Antibody edits against a multi-ubiquitin domain-containing protein

A strand lysine, set between an arginine and a phenylalanine, lay in the middle of the site on this target, a multi-ubiquitin domain-containing protein from Sphingomonadales. The binder was an antibody Fv. All structures, and every gain or loss described here, were computed rather than measured.

Target sequence: MAKEKLVTIAINSRKFEEPKGKITYDRVVALAYPDHAQFPDATYSIVYERGASGRAQGTLSKDGSVEIVEGMRFRVKRTGES

Starting design: VH: QVQLQHSGGGLEQPGGSLRISCAASGFTYSNLTSSWVRQAPGKGLQWVSTILPSGNITHYADSVRGRFTVSRDTSKNMVYLQMNSLRVEDTALYYCVKEYYTELFWGQGTLVTVSS VL: DIQMTQSPATLSVSPGETVTLSCRASQSVLEFLAWYRHKAGQAPMILVSGASNRASGAPARFSGSGYGTEFTLTITSLQSEDFAVYYCLQYFSRPWTFGQGTKVEVK

Predicted structure:
């Protein structure tokens, strides 16, 4: 496997180093909630921002992915179970 | 109740080696991002090295890369810094720092002196 | 590397006063900013981490604020032990970088 560049992101106030490129909904959930496998029917709200001002905000939907950049911030909340 | 106990500091000659360590107790989580920072006499603090929870991801300041190795033993909640090819400018008080979310936990440090 | 700039460089004040120290980062560090106090001959004392979380053991007169690139430390009712040098530090990205310090001295 070729060595990939890493970027630093924050998820729920925890820092992670992830490969530059896209990060998936499932990956963000796994990083935010290490116990996620115990709750396979849970649903999650994921909101992100790419700048300190918050102008580059967005949401990350189930089955989606988003390009990450250095300093990108995610907020992840468990919203229920289906 | 959170305690970071340092050990292994002392006096060494240039070109010599030392290993310093940091034992953590009182944490709910035993596998935290851990960093070494140091303060040389009359100087400010300098970041030296970081080891991430995955255990194999390590980072070094340019001034120590290739000479220092950070490692951990998660079963004992220990973090180590192996310092080889020591130089006089490595003389400093070395601190172990642990991150929990946005909080930093800081020990009292251990003194490393490098002189002939 | 993220440059950390503190102001003022020196602050001359009397005991009992309230002071505010500033720290600016050259790029966003989110909330990953800490403040520590250093007195000659003593180990650094962490006062605030996460921009606004007062450290365990830090006196209640210390409070931090800020996000992104601009941060402040406020010290209310200065005590004799508070005449020292104060530093900010960002621990968002490597290398960690430190402000040059603000010296708080008795008027």
């Amino acid at each position: 496997m070729a060595k990939e560049k890493l970027v630093t992101i924050a998820i729920n106030s925890r820092k992670f180093e992830e490969p530059k490129g896209k990060i998936t909904y499932d990956r963000v959930v796994a990083l935010a909630y290490p116990d996620h496998a115990q709750f396979p029917d849970a649903t999650y709200s994921i909101v992100y921002e790419r700048g300190a001002s918050g102008r580059a905000q967005g949401t990350l939907s189930k089955d989606g992915s988003v390009e990450i950049v250095e300093g990108m911030r995610f907020r992840v909340k468990r919203t229920g179970e289906s | 109740q959170v305690q970071l106990q340092h050990s292994g500091g002392g006096l060494e000659q240039p070109g010599g080696s030392l290993r310093i360590s940091c034992a953590a107790s009182g944490f709910t989580y035993s596998n935290l991002t851990s960093s070494w920072v140091r303060q040389a006499p009359g100087k400010g603090l300098q970041w030296v090295s970081t080891i991430l929870p995955s255990g194999n991801i390590t980072h070094y300041a340019d001034s120590v890369r290739g000479r220092f190795t950070v490692s951990r033993d998660t079963s004992k909640n220990m973090v180590y810094l192996q310092m080889n090819s020591l130089r006089v400018e490595d003389t400093a008080l070395y601190y172990c720092v642990k991150e929990y979310y946005t909080e930093l936990f800081w020990g009292q440090g251990t003194l490393v002196t490098v002189s002939s | 590397d993220i440059q950390m700039t503190q102001s003022p460089a020196t602050l001359s004040v009397s005991p009992g006063e309230t002071v505010t120290l500033s720290c600016r980062a050259s790029q966003s560090v989110l909330e990953f900013l800490a403040w520590y106090r250093h007195k000659a001959g003593q180990a650094p004392m962490i006062l605030v981490s996460g921009a606004s979380n007062r450290a365990s053991g830090a006196p209640a007169r210390f409070s931090g604020s800020g996000y992104g690139t601009e941060f402040t430390l406020t010290i209310t009712s200065l005590q004799s032990e508070d005449f020292a040098v104060y530093y900010c530090l960002q621990y968002f990205s490597r290398p960690w970088t430190f402000g040059q310090g603000t010296k708080v001295e008795v008027k």

HC and LC mark the antibody's heavy and light chains, numbered sequentially along each, and unmarked residues belong to the target. At the start, Lys15 formed a salt bridge with HC Glu99 and a backbone hydrogen bond with LC Tyr91, while LC Phe32 and LC Phe92 packed against it. Glu17 met HC Leu52, HC His59 and LC Arg94. Each mutant was compared with the best design so far, called the working design.

The first mutant was HC Tyr101Asn/LC Phe32Tyr. HC Tyr101 had packed on Ser13 and Arg14, and LC Phe32 on Ala10 and Lys15. The predicted consequence was weaker binding. The new tyrosine hydrogen-bonded to the Ser13 backbone and LC Glu31 gained a salt bridge with Arg73, but the asparagine only grazed Ser13 and Arg14. Lost ring packing may have outweighed the polar gains.

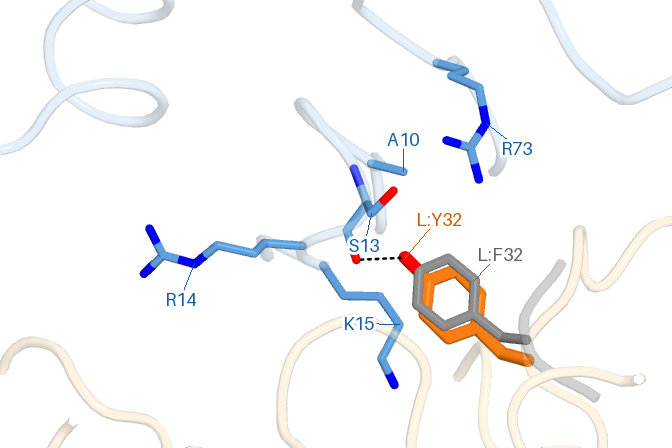
LC Phe32Tyr near Ala10, Ser13, Lys15 and Arg73, with the old side chain gray, the new one orange and target residues blue. In every panel, a dashed line is a polar contact in that particular model; the description keeps to bonds found in a majority of the models.

HC Thr102Ser changed a CDR-H3 residue that had just brushed Ser13. The target was predicted to find this mutant a tighter partner, and it became the working design. The serine formed a backbone-to-backbone hydrogen bond with Ser13. Removing threonine's methyl branch probably let the two main chains settle together.

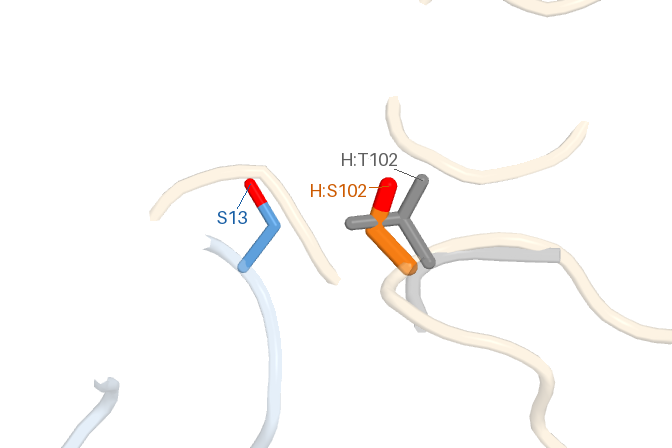
HC Thr102Ser beside Ser13.

HC His59Glu replaced a CDR-H2 histidine that both packed on Glu17 and hydrogen-bonded to it. Introduced into the working design, it produced a predicted loss in binding. The glutamate made no lasting target contact, probably because it offered neither a ring nor a hydrogen-bond donor and shared the charge of Glu17.

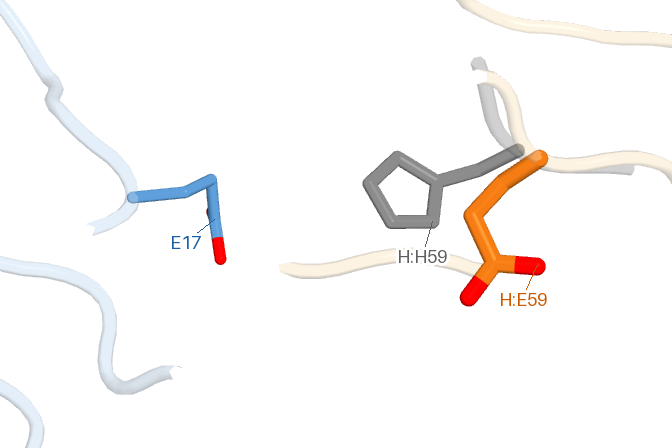
HC His59Glu beside Glu17.

In HC Tyr29Asn/HC Leu52Gln/LC Leu30Asp, HC Leu52 had packed on Glu17, while HC Tyr29 had lightly touched Arg14 and LC Leu30 had skimmed Ala10 and Gly71. The modelled interface was far worse than the working design's. No reliable pose emerged, so the cost of these polar replacements could not be traced to any one.

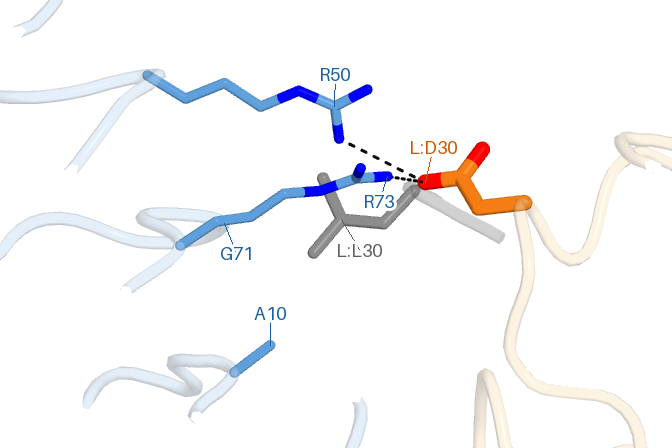
LC Leu30Asp near Ala10, Arg50, Gly71 and Arg73.

HC Ser102Gly/LC Ser28Asn/LC Tyr91Arg altered the residues making backbone hydrogen bonds with Ser13 and Lys15, along with LC Ser28, which had grazed Ala52. The complex was predicted to be much looser. The antibody took a different pose without those bonds, and the asparagine made no stable contact. The arginine lay against Lys15, where like charges plausibly contributed to the loss.

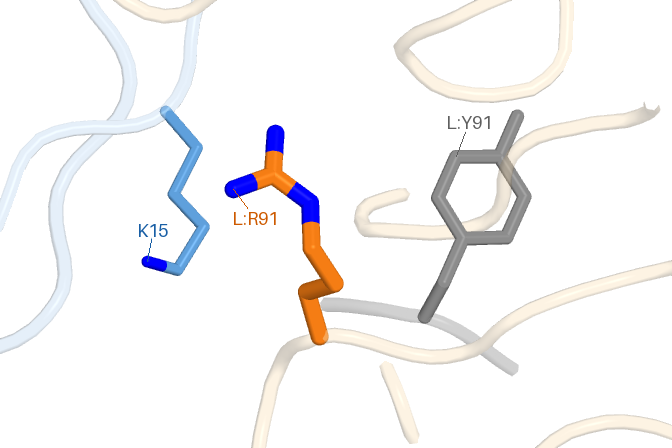
LC Tyr91Arg beside Lys15.

LC Leu30Asn/LC Phe92Gln/LC Ser93His came next. The phenylalanine had packed on Thr8, Glu70 and Gly71, the leucine had skimmed Ala10 and Gly71, and the serine had brushed Glu70. Predicted binding weakened. The asparagine hydrogen-bonded to the Gly71 backbone, the histidine bonded to Glu70, and HC Ile57 reached Leu6, but the glutamine hardly met the target. The new contacts apparently did not make up for the missing ring.

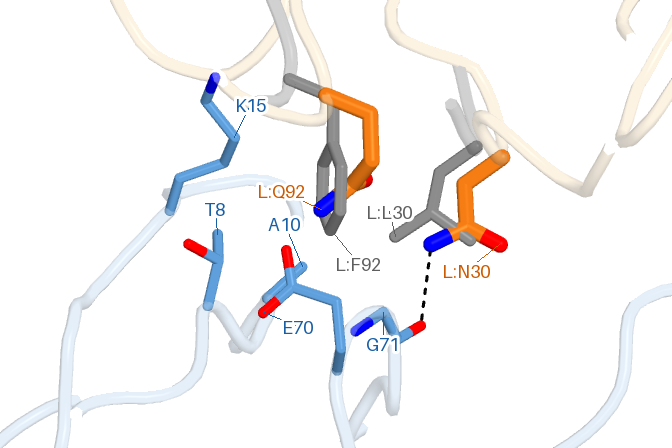
LC Phe92Gln and LC Leu30Asn near Thr8, Lys15, Glu70 and Gly71.

HC Leu52Gly/LC Leu30Trp/LC Tyr91Trp changed the leucine on Glu17, the leucine near Ala10 and Gly71, and the tyrosine bonded to Lys15. With these edits, the antibody was expected to be a far looser partner. It had no dependable pose. A gap beside Glu17 or crowding by the tryptophans were both possible causes.

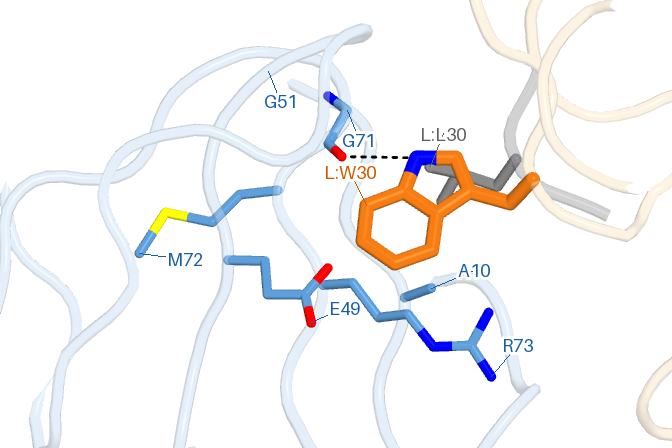
LC Leu30Trp near Ala10, Glu49, Gly71 and Arg73.

LC Phe92Arg exchanged only the CDR-L3 ring lying on Thr8, Glu70 and Gly71. It produced a large predicted loss in binding, and the antibody could no longer be placed with confidence. This shallow patch probably suited a flat hydrophobic face better than a flexible cation, which would also sit near Lys15.

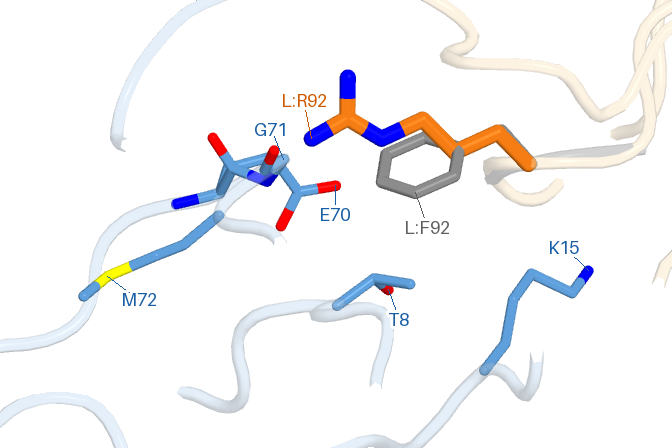
LC Phe92Arg laid onto the earlier design's pose, near Thr8, Lys15, Glu70 and Gly71.

HC His59Lys returned to the histidine that packed on and bonded to Glu17. The computed interface was worse than the working design's. The lysine scarcely reached Glu17, and HC Leu52 lost its packing there too. Since both an acid and a base had fallen short, histidine's shape and hydrogen-bond geometry seemed to matter more than charge.

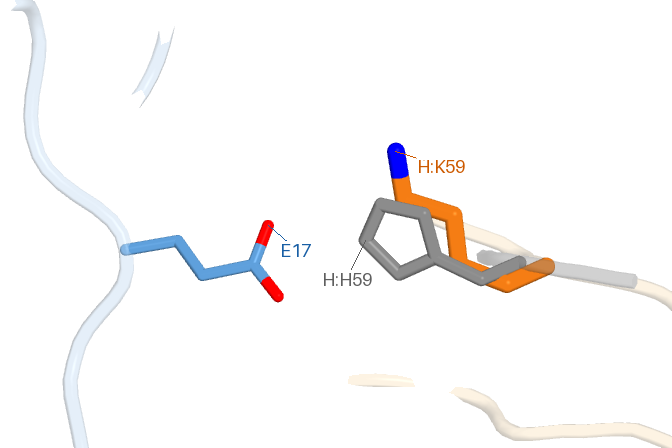
HC His59Lys beside Glu17.

HC His59Asn/HC Glu99Tyr/LC Phe92Gln replaced that same histidine, the salt-bridge partner of Lys15, and the ring over Thr8 and Gly71. The modelled complex was much looser, with no trustworthy pose. Disturbing several parts of the interface together probably left too little to hold it, though the individual costs were unresolved.

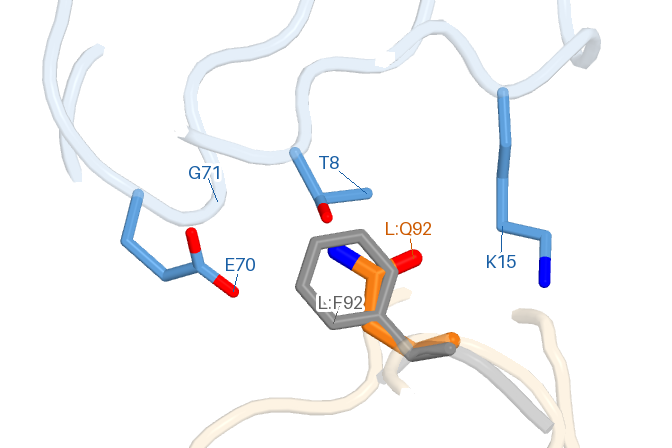
LC Phe92Gln laid onto the earlier design's pose, near Thr8, Lys15, Glu70 and Gly71.

HC Ile57Leu/LC Leu30Gln changed two residues in slight contact, the isoleucine with Glu17 and the leucine with Ala10 and Gly71. Predicted binding strengthened, and this became the working design. The new leucine packed on Leu6, while the glutamine hydrogen-bonded to the Gly71 backbone and to Arg73, against which it also packed. HC Tyr29 settled on Arg14 and LC Glu31 formed a salt bridge with Arg73, although some aromatic packing on Ala10, Ser13 and Glu70 was lost. Engaging both edges of the site probably helped, but the credit could not be divided.

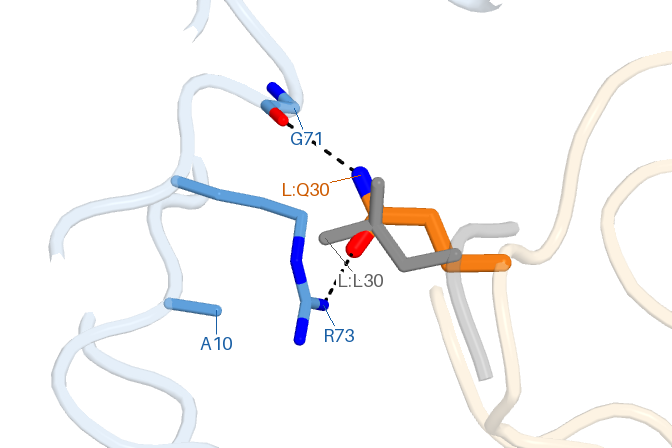
LC Leu30Gln near Ala10, Gly71 and Arg73.

In HC Tyr29Phe/HC Thr33Lys/HC Tyr101Phe, both tyrosines had packed on Arg14, HC Tyr29 also hydrogen-bonding to it, and the threonine had grazed Lys15. The target was predicted to find this a much looser partner. The pose changed, putting HC Phe101 on a different patch around Tyr48 and Phe74, the lysine near Arg55, and HC Phe29 out of steady contact. Adding a positive charge near Lys15 or removing the hydroxyls may have disfavored the original arrangement.

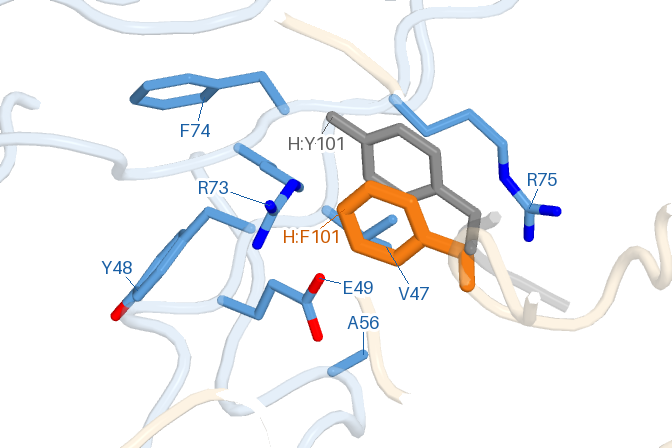
HC Tyr101Phe near Val47, Tyr48, Arg73 and Phe74, with the old binder laid onto the new pose.

LC Gln30Val replaced the amide that linked the Gly71 backbone and Arg73. It produced a predicted loss in binding. Valine packed on both residues but could hydrogen-bond to neither. Some packing on Ala10 and Ser13 appeared elsewhere, while LC Phe92 lost a backbone hydrogen bond to Lys15. The position seemed to favor a long, neutral polar side chain over packing alone.

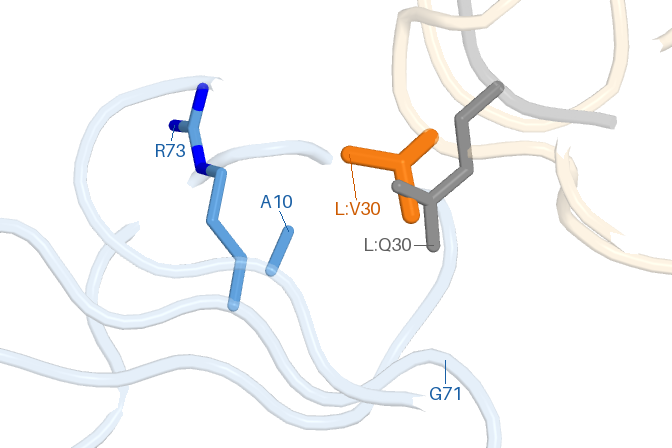
LC Gln30Val near Ala10, Gly71 and Arg73.

HC Ser54Asp changed a CDR-H2 serine that had lightly touched Glu18 and Arg27. The modelled interface was far worse than the working design's. The aspartate formed a salt bridge with Arg27 but also sat close to Glu18. Repulsion between the acids probably exceeded the benefit of the ion pair.

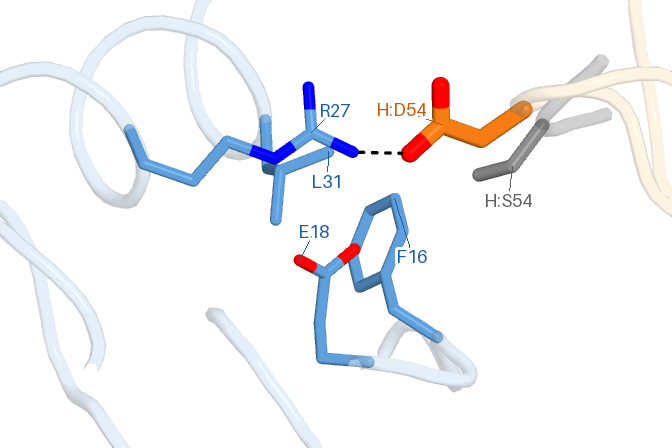
HC Ser54Asp near Phe16, Glu18, Arg27 and Leu31.

HC Asn31Asp/HC Ser54Leu/LC Phe92Leu involved an asparagine grazing Arg14, the serine near Glu18 and Arg27, and the phenylalanine that packed on Thr8 and Gly71 and made a backbone bond with Lys15. The complex was expected to be far looser. No credible pose remained to explain this, though it fitted the earlier losses that accompanied removal of the ring.

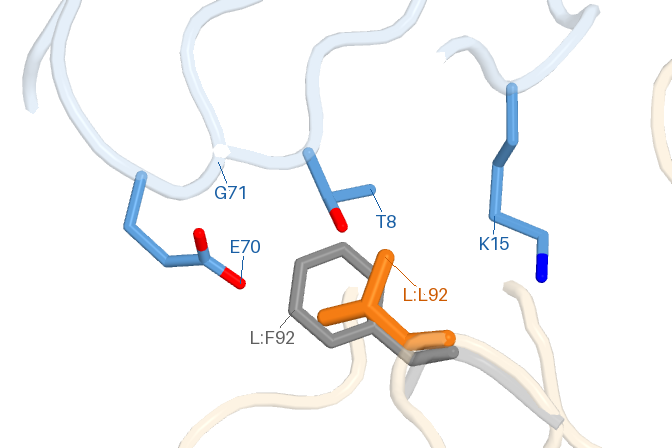
LC Phe92Leu laid onto the earlier design's pose, near Thr8, Lys15, Glu70 and Gly71.

HC Leu52Met/HC Glu99Ser altered the leucine packed on Glu17 and the glutamate paired with Lys15. The predicted consequence was much weaker binding, with no well-defined pose. Methionine is a fairly conservative replacement, so leaving Lys15 without its countercharge was the likelier cause, although neither edit was tried alone.

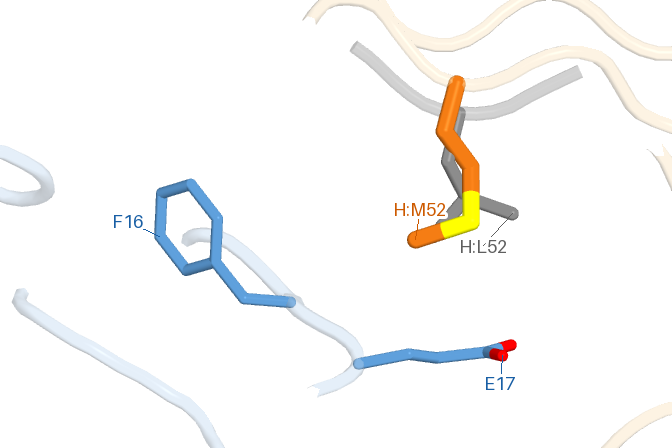
HC Leu52Met laid onto the earlier design's pose, near Phe16 and Glu17.

HC Ser102Glu/LC Phe32Asn/LC Arg94Asp replaced the serine bonded to Ser13, a ring packed on Lys15, and the arginine paired with Glu17. This antibody was predicted to be a far looser partner and could not be reliably positioned. Turning the attraction to Glu17 into a repulsion was one plausible cause among the three.

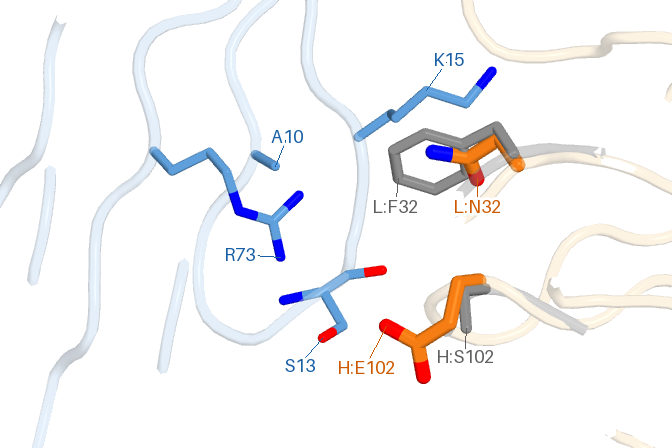
HC Ser102Glu and LC Phe32Asn laid onto the earlier design's pose, near Ala10, Ser13, Lys15 and Arg73.

In HC Tyr29Leu/HC Leu57Ile/LC Pro95Ala, the tyrosine had bonded to and packed on Arg14, the leucine had packed on Leu6, and the proline had made no stable target contact. The edits produced a predicted gain in binding and were carried forward. HC Leu29 packed on Arg14 and Pro34, and the restored HC Ile57 on Leu6 and Glu17. HC Leu52 reached Phe16, LC Phe32 met Ser13, and LC Arg94 hydrogen-bonded to the Leu6 backbone, while LC Phe92 lost its bond to Lys15. The alanine stayed off the target but may have relaxed CDR-L3. Broader packing was a likely reason for the gain, with no single edit isolated.

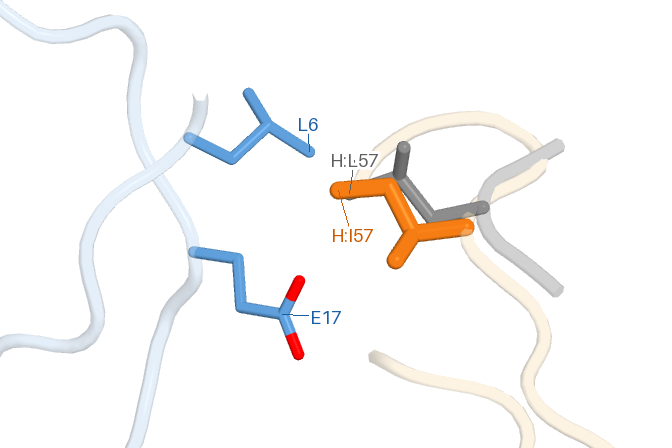
HC Leu57Ile near Leu6 and Glu17.

That mutant was the best design overall, with a confidently modelled interface and predicted binding far better than at the start. It differed from the starting design by HC Tyr29Leu/HC Thr102Ser/LC Leu30Gln/LC Pro95Ala.

Final design: VH: QVQLQHSGGGLEQPGGSLRISCAASGFTLSNLTSSWVRQAPGKGLQWVSTILPSGNITHYADSVRGRFTVSRDTSKNMVYLQMNSLRVEDTALYYCVKEYYSELFWGQGTLVTVSS VL: DIQMTQSPATLSVSPGETVTLSCRASQSVQEFLAWYRHKAGQAPMILVSGASNRASGAPARFSGSGYGTEFTLTITSLQSEDFAVYYCLQYFSRAWTFGQGTKVEVK

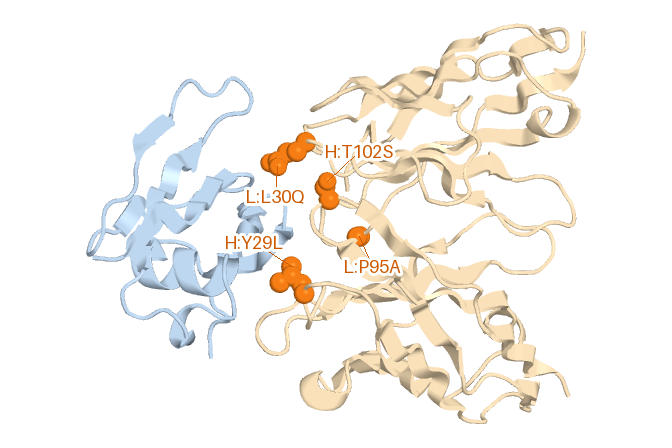
The whole final complex, with the target pale blue, the binder pale orange and side chains that differ from the start as orange spheres.

The predictions favored keeping Lys15 surrounded by an acid at HC Glu99, an aromatic ring at LC Phe32 and the backbone bond from LC Tyr91. For Glu17, they favored HC His59, the positive charge of LC Arg94, and aliphatic packing from HC Leu52 and HC Ile57, which extended to Phe16 and Leu6. Thr8 and Gly71 suited the flat ring of LC Phe92. Single edits directly supported HC His59, LC Phe92, the small HC Ser102 beside Ser13, and LC Gln30 between Gly71 and Arg73. Support for the other positions came from contacts and combined edits, including HC Tyr101 and HC Leu29 against Arg14, and LC Glu31 paired with Arg73.

The predictions disfavored extra positive charge near Lys15, acids facing Glu17 or Glu18, and trading well-packed rings for flexible polar side chains. New hydrogen bonds or salt bridges alone did not ensure a better design. The predicted gains came from modest changes around the rim that left the central partners of Lys15 and Glu17 in place.